User: How can a nanobody grip a site made largely of loops, where exposed backbone and charged side chains lie among prolines and other nonpolar groups? The target is ribose-5-phosphate isomerase B.

Target sequence: MPNSYPPLKIALGSDHAGFELKERLKRRLVEEGYQCIDFGTDNPQSCDYPDFSFAVANAVASGKCDTGIVICGTGIGSSIAANKVQGVRCALCWNEYTARMARHHNDANVLALGARVIGAELAWEIVKVWLETPFSNDERHKRRVGKISAFEVSETKREEKAKC

Starting nanobody: EVQLVESGGGLVQPGGSLTLSCAASGSTSRPRASAWYRQAPGKKRELVAEIYSNGGTEYMDSVKGRFTISRDNAKNSVYLQMNSLRAEDTAVYYCAAYYRVDGPYRSEHWGQGTLVTVSS

This is the structural model for those sequences.
């Protein structure tokens, strides 16, 4: 048996459109005992979502954080950017069902939210479901996720070979 | 069941070096993170160094440049190379490993500790 079960480490990031939602979610997460690493933004002034989405994605891919939450206006741009980082499977979720399935079937490790699309209370319900839901480990889902992972590795090898 | 066993502690003079080892058994998966902590008598346990699944590392300020954490996946082992040792490095050193599990938690495992004494 393990000595303890500490809460997950969570990476957070947003652009200006997601700033207030990120701050609200962070307060709730800290109240629940989670350790959060906040990669910004730290104010509501206009900024570029890829900067914060890459920071969150890298923290998750490295193993520094167990999961991540990226937020912009629609969540779409943040999800696109996070998915460019090898090892990240970012899911844009807009309800509890999409959050559950992203975890259960797709083993997604970064959650994207649209601050202009969903309200803060729904966002919190989505986050709770995201954190509580395990990957199913069903063989068909492992196989499908494995194809995505294999594709990422093959693209990295092509880029390394082209540099030579 | 995961078990961690530290070794390599001992008595060393200031300026000397030691290598600590932490061997893991009972797991078929790689941990999300492994770490070395230390605890001096009467003090709180403190994080010394951490190594992530991708090989990235982080160190406490007072050991940076002197200590190196590394991993050998084939041997399921984590190491702490300690150079330029100082009296204040005297402590029991613990290795820890963290695994992702189902639910909103990670599992945390500790070894029994190995004593490092830095003394003239």
């Amino acid at each position: 048996m393990p000595n303890s079960y500490p809460p997950l480490k969570i990476a957070l990031g947003s652009d200006h459109a997601g700033f207030e939602l990120k701050e609200r979610l962070k307060r709730r997460l800290v109240e629940e005992g989670y350790q959060c690493i906040d990669f910004g933004t730290d104010n509501p002034q206009s900024c570029d979502y890829p900067d914060f989405s890459f920071a969150v994605a890298n923290a998750v891919a490295s193993g520094k954080c167990d999961t991540g939450i990226v937020i912009c206006g629609t969540g779409i741009g943040s999800s696109i950017a996070a998915n460019k980082v090898q090892g990240v499977r970012c899911a844009l979720c807009w309800n509890e069902y999409t959050a559950r399935m992203a975890r259960h079937h797709n083993d997604a490790n970064v959650l994207a939210l649209g601050a202009r699309v969903i309200g803060a209370e729904l966002a919190w319900e989505i986050v709770k479901v995201w954190l509580e839901t395990p990957f199913s480990n069903d063989e068909r889902h492992k196989r499908r996720v494995g194809k995505i992972s294999a594709f990422e590795v093959s693209e990295t090898k092509r880029e390394e070979k082209a540099k030579c | 069941e995961v078990q961690l066993v530290e070794s390599g502690g001992g008595l060393v003079q200031p300026g000397g070096s030691l290598t600590l080892s932490c061997a893991a058994s009972g797991s078929t998966s790689r941990p999300r993170a492994s770490a070395w902590y230390r605890q001096a008598p009467g003090k709180k346990r403190e994080l010394v160094a951490e190594i992530y699944s991708n090989g990235g590392t982080e160190y406490m300020d007072s050991v940076k440049g002197r200590f190196t954490i590394s991993r050998d996946n084939a041997k399921n082992s984590v190491y702490l190379q300690m150079n330029s040792l100082r009296a204040e490095d005297t402590a029991v050193y613990y290795c820890a490993a963290y695994y992702r599990v189902d639910g909103p938690y990670r599992s945390e495992h500790w070894g029994q500790g190995t004593l490092v004494t830095v003394s003239s």

Model: It has to replace the water around polar groups with suitable partners while covering the nonpolar patches. All structures and outcomes here are computed, and none is measured. Numbering is sequential along each chain, without an antibody scheme.

At the start, the binder's CDR3 loop runs along the target's N-terminal segment, pairing backbone with backbone. CDR2 meets target Ser62 through Lys64, and binder Arg32 and Arg106 both form salt bridges with target Asp66. This design is the initial running best.

User: What does Tyr105Trp do in CDR3?

Model: It is predicted to weaken binding greatly. Binder Tyr105 rests against target Tyr5 and Pro6, and with tryptophan no reliable pose emerges. The larger ring may fit poorly there.

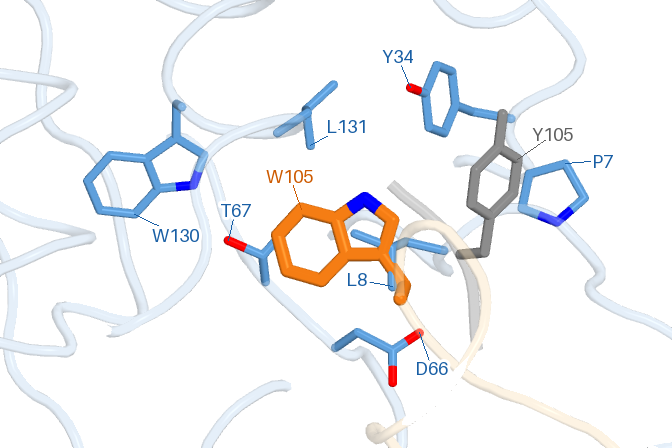
Tyr105Trp laid onto the earlier pose near target Pro7 and Leu8, with the old side chain gray, the new one orange and target residues blue. Dashes in these pictures mark polar contacts in a single prediction; some don't hold up in repeat predictions, and the text doesn't count them.

User: What about Arg100Phe, Val101Ile and Tyr105Ser together in CDR3?

Model: The calculation strongly disfavors them. Binder Arg100 lies near the like charge of target Arg103, Val101 grazes target Tyr5, and Tyr105 supplies ring packing. The variant cannot be placed with confidence, and no single change can be blamed.

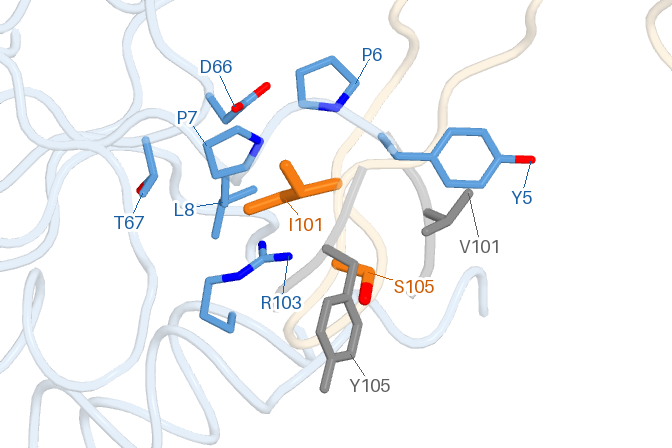
Tyr105Ser and Val101Ile near target Tyr5, Pro6 and Arg103.

User: How does Arg106Lys fare in the same loop?

Model: It is predicted to weaken binding sharply. Besides its salt bridge, binder Arg106 makes a backbone hydrogen bond with target Pro6 and lies against Pro6 and the like-charged Lys9. Lysine keeps the charge but yields no dependable pose, suggesting that charge alone is insufficient.

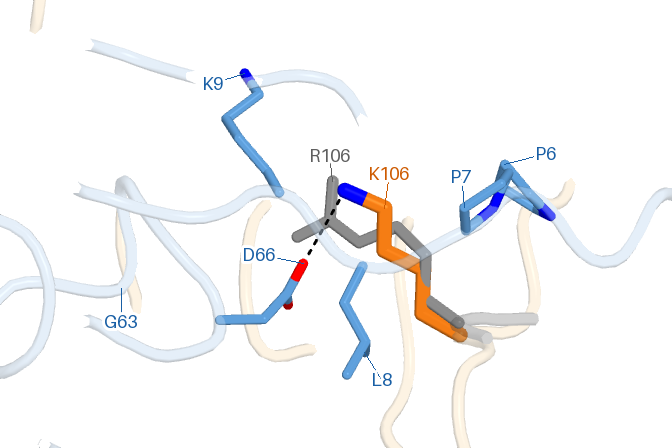
Arg106Lys beside target Pro6, Lys9 and Asp66.

User: And Arg106Tyr?

Model: This too is strongly disfavored, leaving the binder's placement uncertain. A neutral ring cannot form the salt bridge with target Asp66, although the lysine result suggests that arginine's shape also matters.

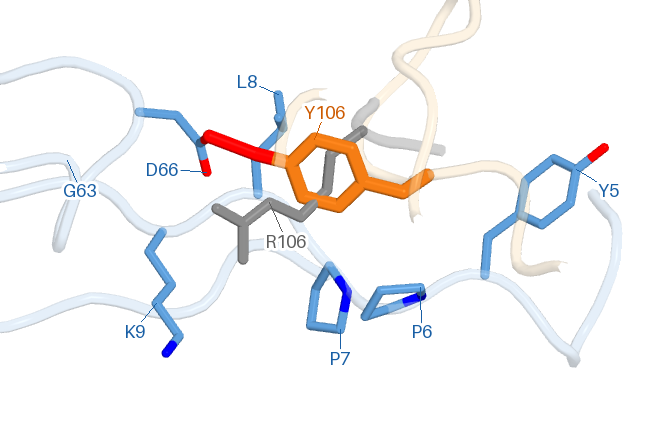
Arg106Tyr beside target Tyr5, Pro6 and Asp66.

User: What happens with Asn54Asp in CDR2?

Model: Predicted binding is much weaker. Binder Asn54 touches target Ser62 and shares a backbone hydrogen bond with it. Aspartate adds a charge but could make the same bond, so these contacts do not explain why no convincing pose appears.

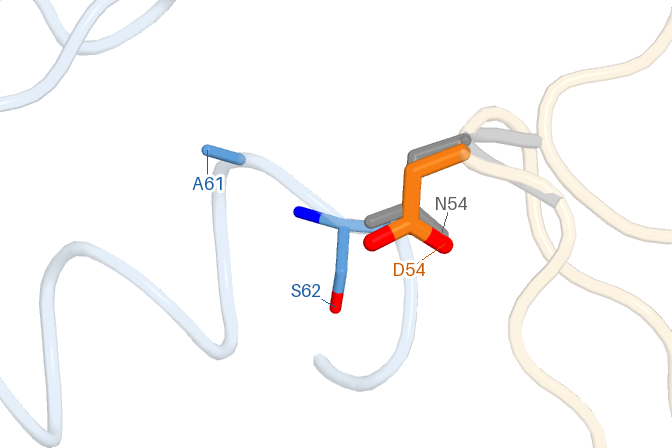
Asn54Asp next to target Ala61 and Ser62.

User: What does Pro104Thr do in CDR3?

Model: The calculation heavily disfavors it. Binder Pro104 nestles against target Tyr34 and Leu131 while its backbone bonds to Leu8. Threonine gives no trustworthy pose, perhaps because this arrangement relies on proline's rigid, nonpolar ring.

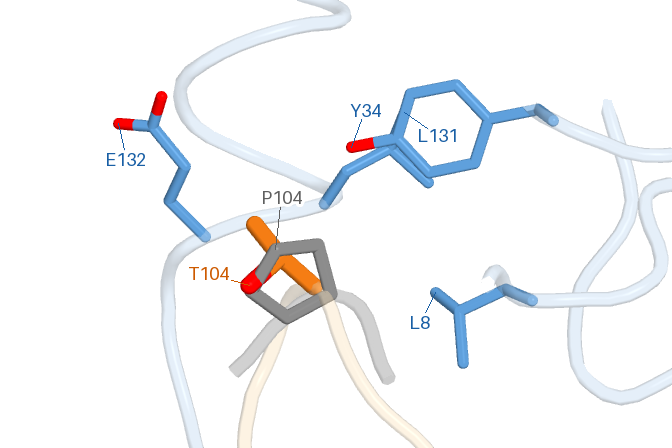
Pro104Thr among target Leu8, Tyr34 and Leu131.

User: Suppose a step spans all three CDRs, with Arg32Tyr, Glu58Asp and Arg106Lys?

Model: That is predicted to weaken binding. Binder Tyr32 hydrogen-bonds to target Asp66 but lacks arginine's salt bridge and its bonds to the Val60 and Cys65 backbone. The shorter Asp58 loses the salt bridge with target Lys64. Lys106 keeps its bridge to Asp66, so lysine can serve that role here. The contacts do not explain why the trio suffers less than Arg106Lys alone.

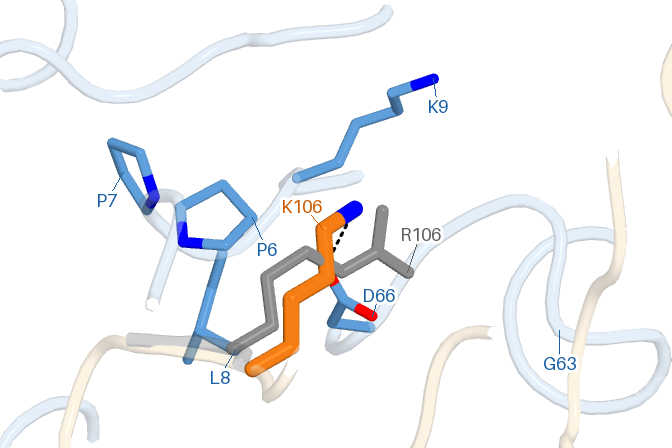
Arg106Lys from this combination, with target Pro6, Lys9 and Asp66.

User: What about Pro104Ala?

Model: A large loss of binding is predicted. Alanine keeps the backbone bond to target Leu8 and the contact with Tyr34, but no longer reaches Leu131. Binder Arg32 also loses its salt bridge with target Asp66, suggesting that removing the ring has effects beyond its neighbors.

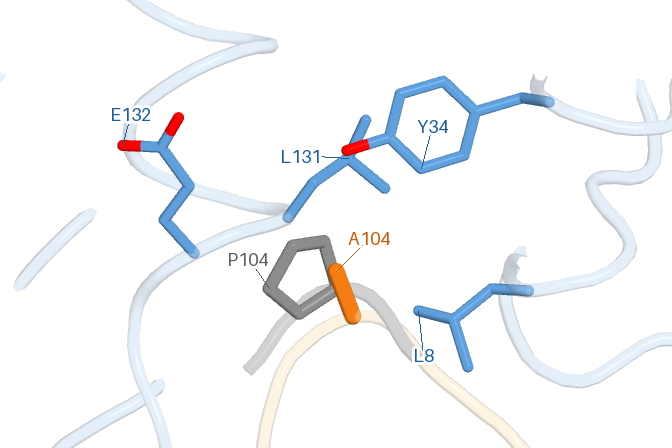
Pro104Ala among target Leu8, Tyr34 and Leu131.

User: How does Glu108Tyr fare, farther along CDR3?

Model: It is disfavored by the calculation. Binder Glu108 pairs with the backbone of target Asn3 and Ser4 and makes a further hydrogen bond to Ser4. Tyrosine retains only the packing against Pro6. Binder Tyr98 gains a hydrogen bond to target Asp66 while Arg32 loses its bridge there, apparently a poor exchange overall.

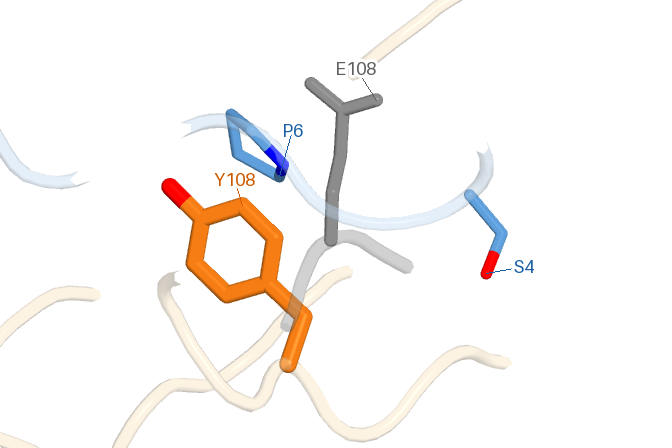
Glu108Tyr beside target Ser4 and Pro6.

User: And Asn54Asp, Asp102Ser and Tyr105Arg together?

Model: They are predicted to weaken binding severely. The original residues touch target Ser62, Pro134, and Tyr5 with Pro6, respectively. Without a credible pose for the variant, their effects cannot be separated. The start remains the running best.

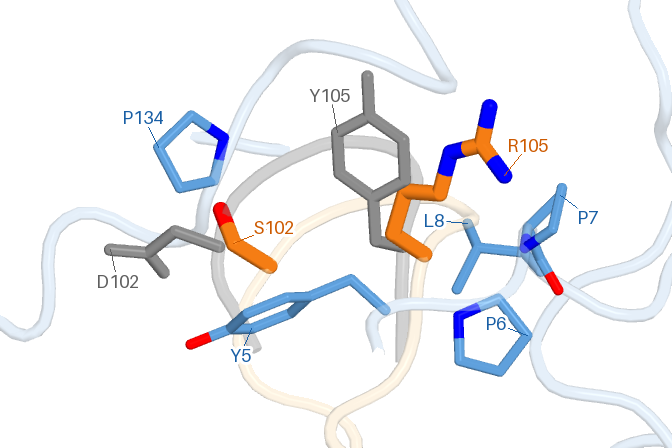
Tyr105Arg and Asp102Ser laid onto the earlier pose near target Tyr5, Pro6 and Pro134.

User: What does Ser53Gln do in CDR2?

Model: It is predicted to strengthen binding, and Gln53 is carried into the running best. Glutamine keeps the backbone pairing with target Ser62 but loses the hydrogen bond that serine's side chain makes there. No new contact explains the gain.

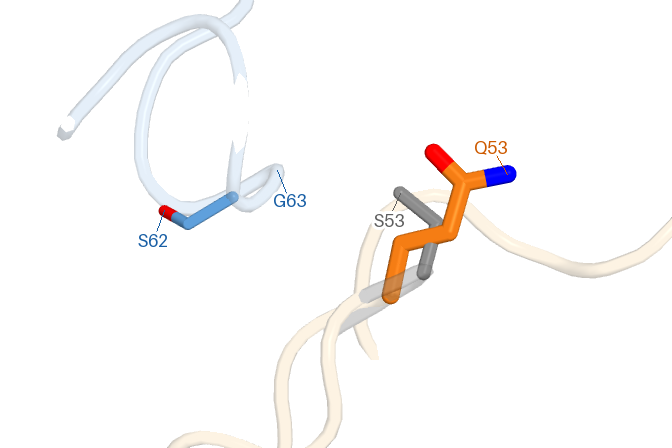
Ser53Gln next to target Ser62 and Gly63.

User: From there, what about Gln53Arg, Asn54Ser and Glu58Arg?

Model: The calculation disfavors this step. The backbone bonds to target Ser62 survive, but reversing the charge at binder position 58 removes the salt bridge with target Lys64 and puts arginine near Lys9. That mismatch plausibly outweighs a new bridge from binder Glu50 to Lys9, though no change is isolated.

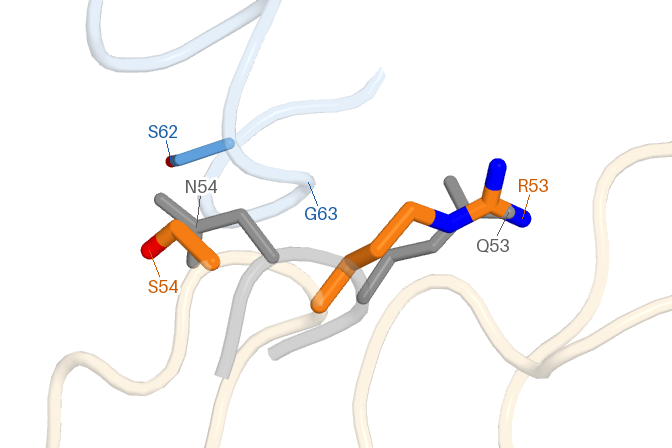
Asn54Ser and Gln53Arg next to target Ser62 and Gly63.

User: How do Tyr98Lys, Arg106Lys and Ser107Lys fare in CDR3?

Model: Predicted binding falls steeply, and no pose is reliable. Binder Tyr98 has no consistent target contact, whereas Ser107 lies against target Pro2 and Tyr5. Added positive charge may hurt, but the set also includes Arg106Lys, already disfavored alone.

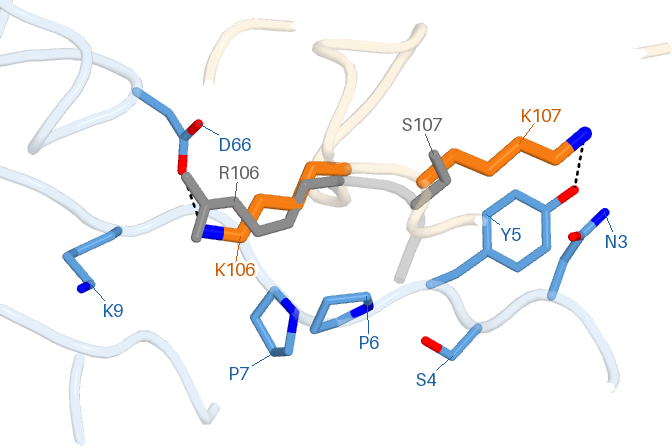
Arg106Lys and Ser107Lys near target Tyr5, Pro6, Lys9 and Asp66.

User: What happens with Pro104Ser?

Model: It is strongly disfavored, with no well-defined complex. A small polar side chain presumably replaces proline poorly against target Tyr34 and Leu131. The running best still carries only Ser53Gln.

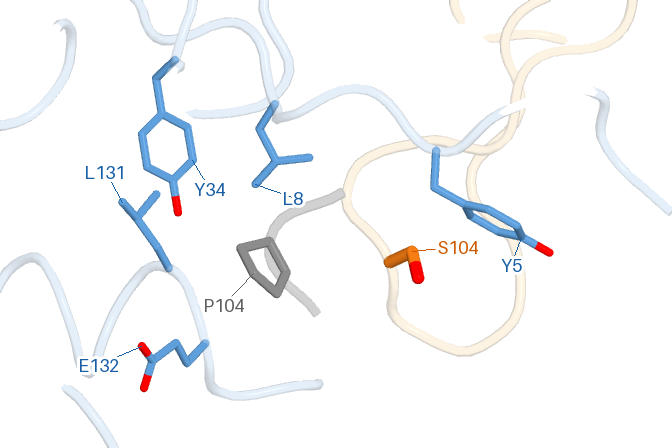
Pro104Ser laid onto the earlier pose near target Leu8, Tyr34 and Leu131.

User: And Asn54Asp, Pro104Ser and Tyr105Arg together?

Model: They are predicted to strengthen binding, and all three join the running best. The pose shifts. Binder Ser104 gives up proline's contacts and hydrogen-bonds to target Arg103. Binder Arg105 still lies against target Tyr5 and Pro6, but also reaches Pro134 and bonds to Ser4 and the backbone of Glu132. Binder Asp54 keeps the Ser62 contacts, Glu50 gains a salt bridge with target Lys9, and Arg32 trades its bonds to the target backbone at Val60 and Cys65 for one at Gly63.

Asn54Asp and Pro104Ser are each strongly disfavored alone, as is the earlier set containing Tyr105Arg. The changes therefore seem to depend on one another, perhaps because serine frees the loop while arginine secures its new position.

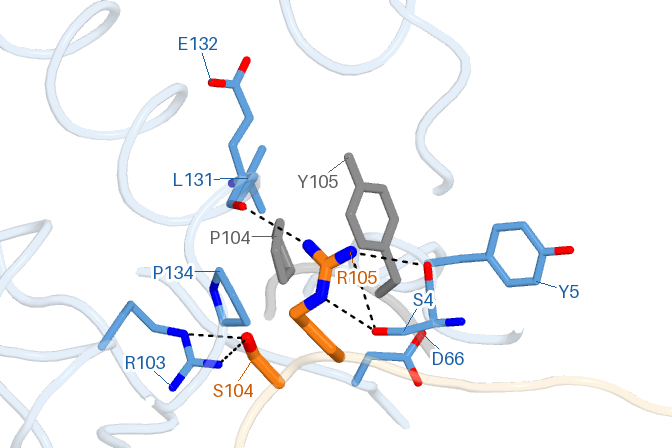
Tyr105Arg and Pro104Ser, with the earlier binder laid onto the variant's pose, near target Ser4, Arg103, Glu132 and Pro134.

User: What about Glu50Met and Tyr52Val in CDR2, with Asp102Thr in CDR3?

Model: The calculation strongly disfavors them. In the running best, binder Glu50 and Asp102 form salt bridges with target Lys9 and Arg103, respectively, and Tyr52 covers target Gly63 and Lys64. Removing both charges and the ring may explain the lack of a settled pose, but their shares are unknown.

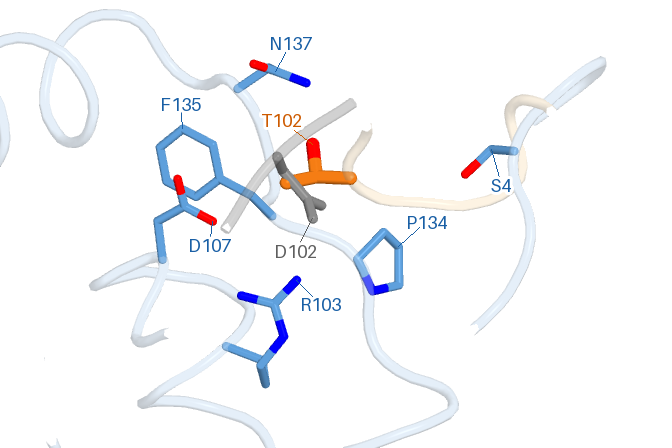
Asp102Thr laid onto the earlier pose near target Arg103, Asp107 and Phe135.

User: What does Arg105Gly do?

Model: It is predicted to weaken binding greatly. Glycine only brushes target Arg103, losing arginine's hydrogen bonds and packing. Binder Ser104 loses its bond to target Arg103, and Arg106 loses its backbone pairing with Tyr5 while regaining the Asp66 bridge. This single change suggests that Arg105 holds the shifted loop in place.

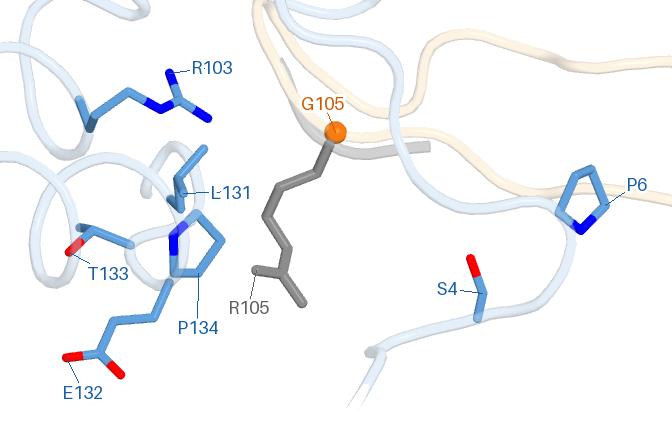
Arg105Gly near target Ser4, Arg103, Glu132 and Pro134.

User: Which design is best overall?

Model: The one carrying Ser53Gln, Asn54Asp, Pro104Ser and Tyr105Arg. It is predicted to bind more strongly than the start, with moderate confidence in its modelled interface.

Final nanobody: EVQLVESGGGLVQPGGSLTLSCAASGSTSRPRASAWYRQAPGKKRELVAEIYQDGGTEYMDSVKGRFTISRDNAKNSVYLQMNSLRAEDTAVYYCAAYYRVDGSRRSEHWGQGTLVTVSS

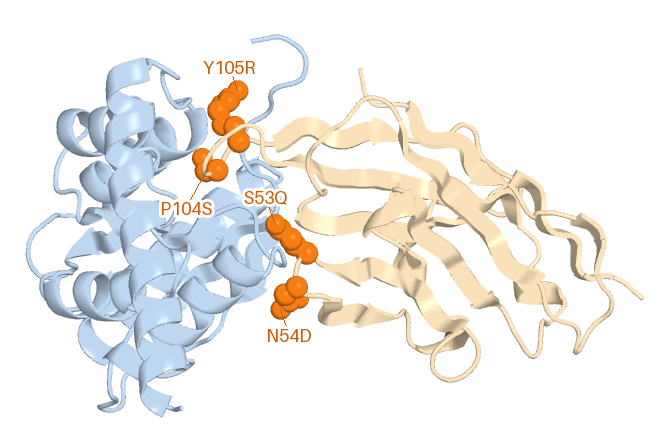
The whole final complex, with the target pale blue, the binder pale orange and side chains that differ from the start as orange spheres.

User: So what does this target want from a binder?

Model: The predictions favor a CDR3 that links the target's N-terminal segment to the region around Glu132 and Pro134. Arginine at binder position 105 does this with a long side chain that both packs and donates hydrogen bonds, alongside Ser104 and an acidic Asp102 facing target Arg103. Binder Arg106 lies along the N-terminal segment, while Arg32 pairs with target Asp66.

In CDR2, the favored design has acids at 50 and 58 for target Lys9 and Lys64, an aromatic ring at 52, and backbone pairing from Gln53 and Asp54 to target Ser62. Positions 32, 50, 52, 58 and 102 change only in groups, so their individual needs are less certain.

The predictions argue against stripping away Arg105 or placing positive charge near the target's lysines. In the starting pose, they also disfavor lysine or tyrosine at 106, tryptophan at 105 and tyrosine at 108. Replacing Pro104 is favored only with accompanying changes, in a pose that gives the new side chain a polar partner.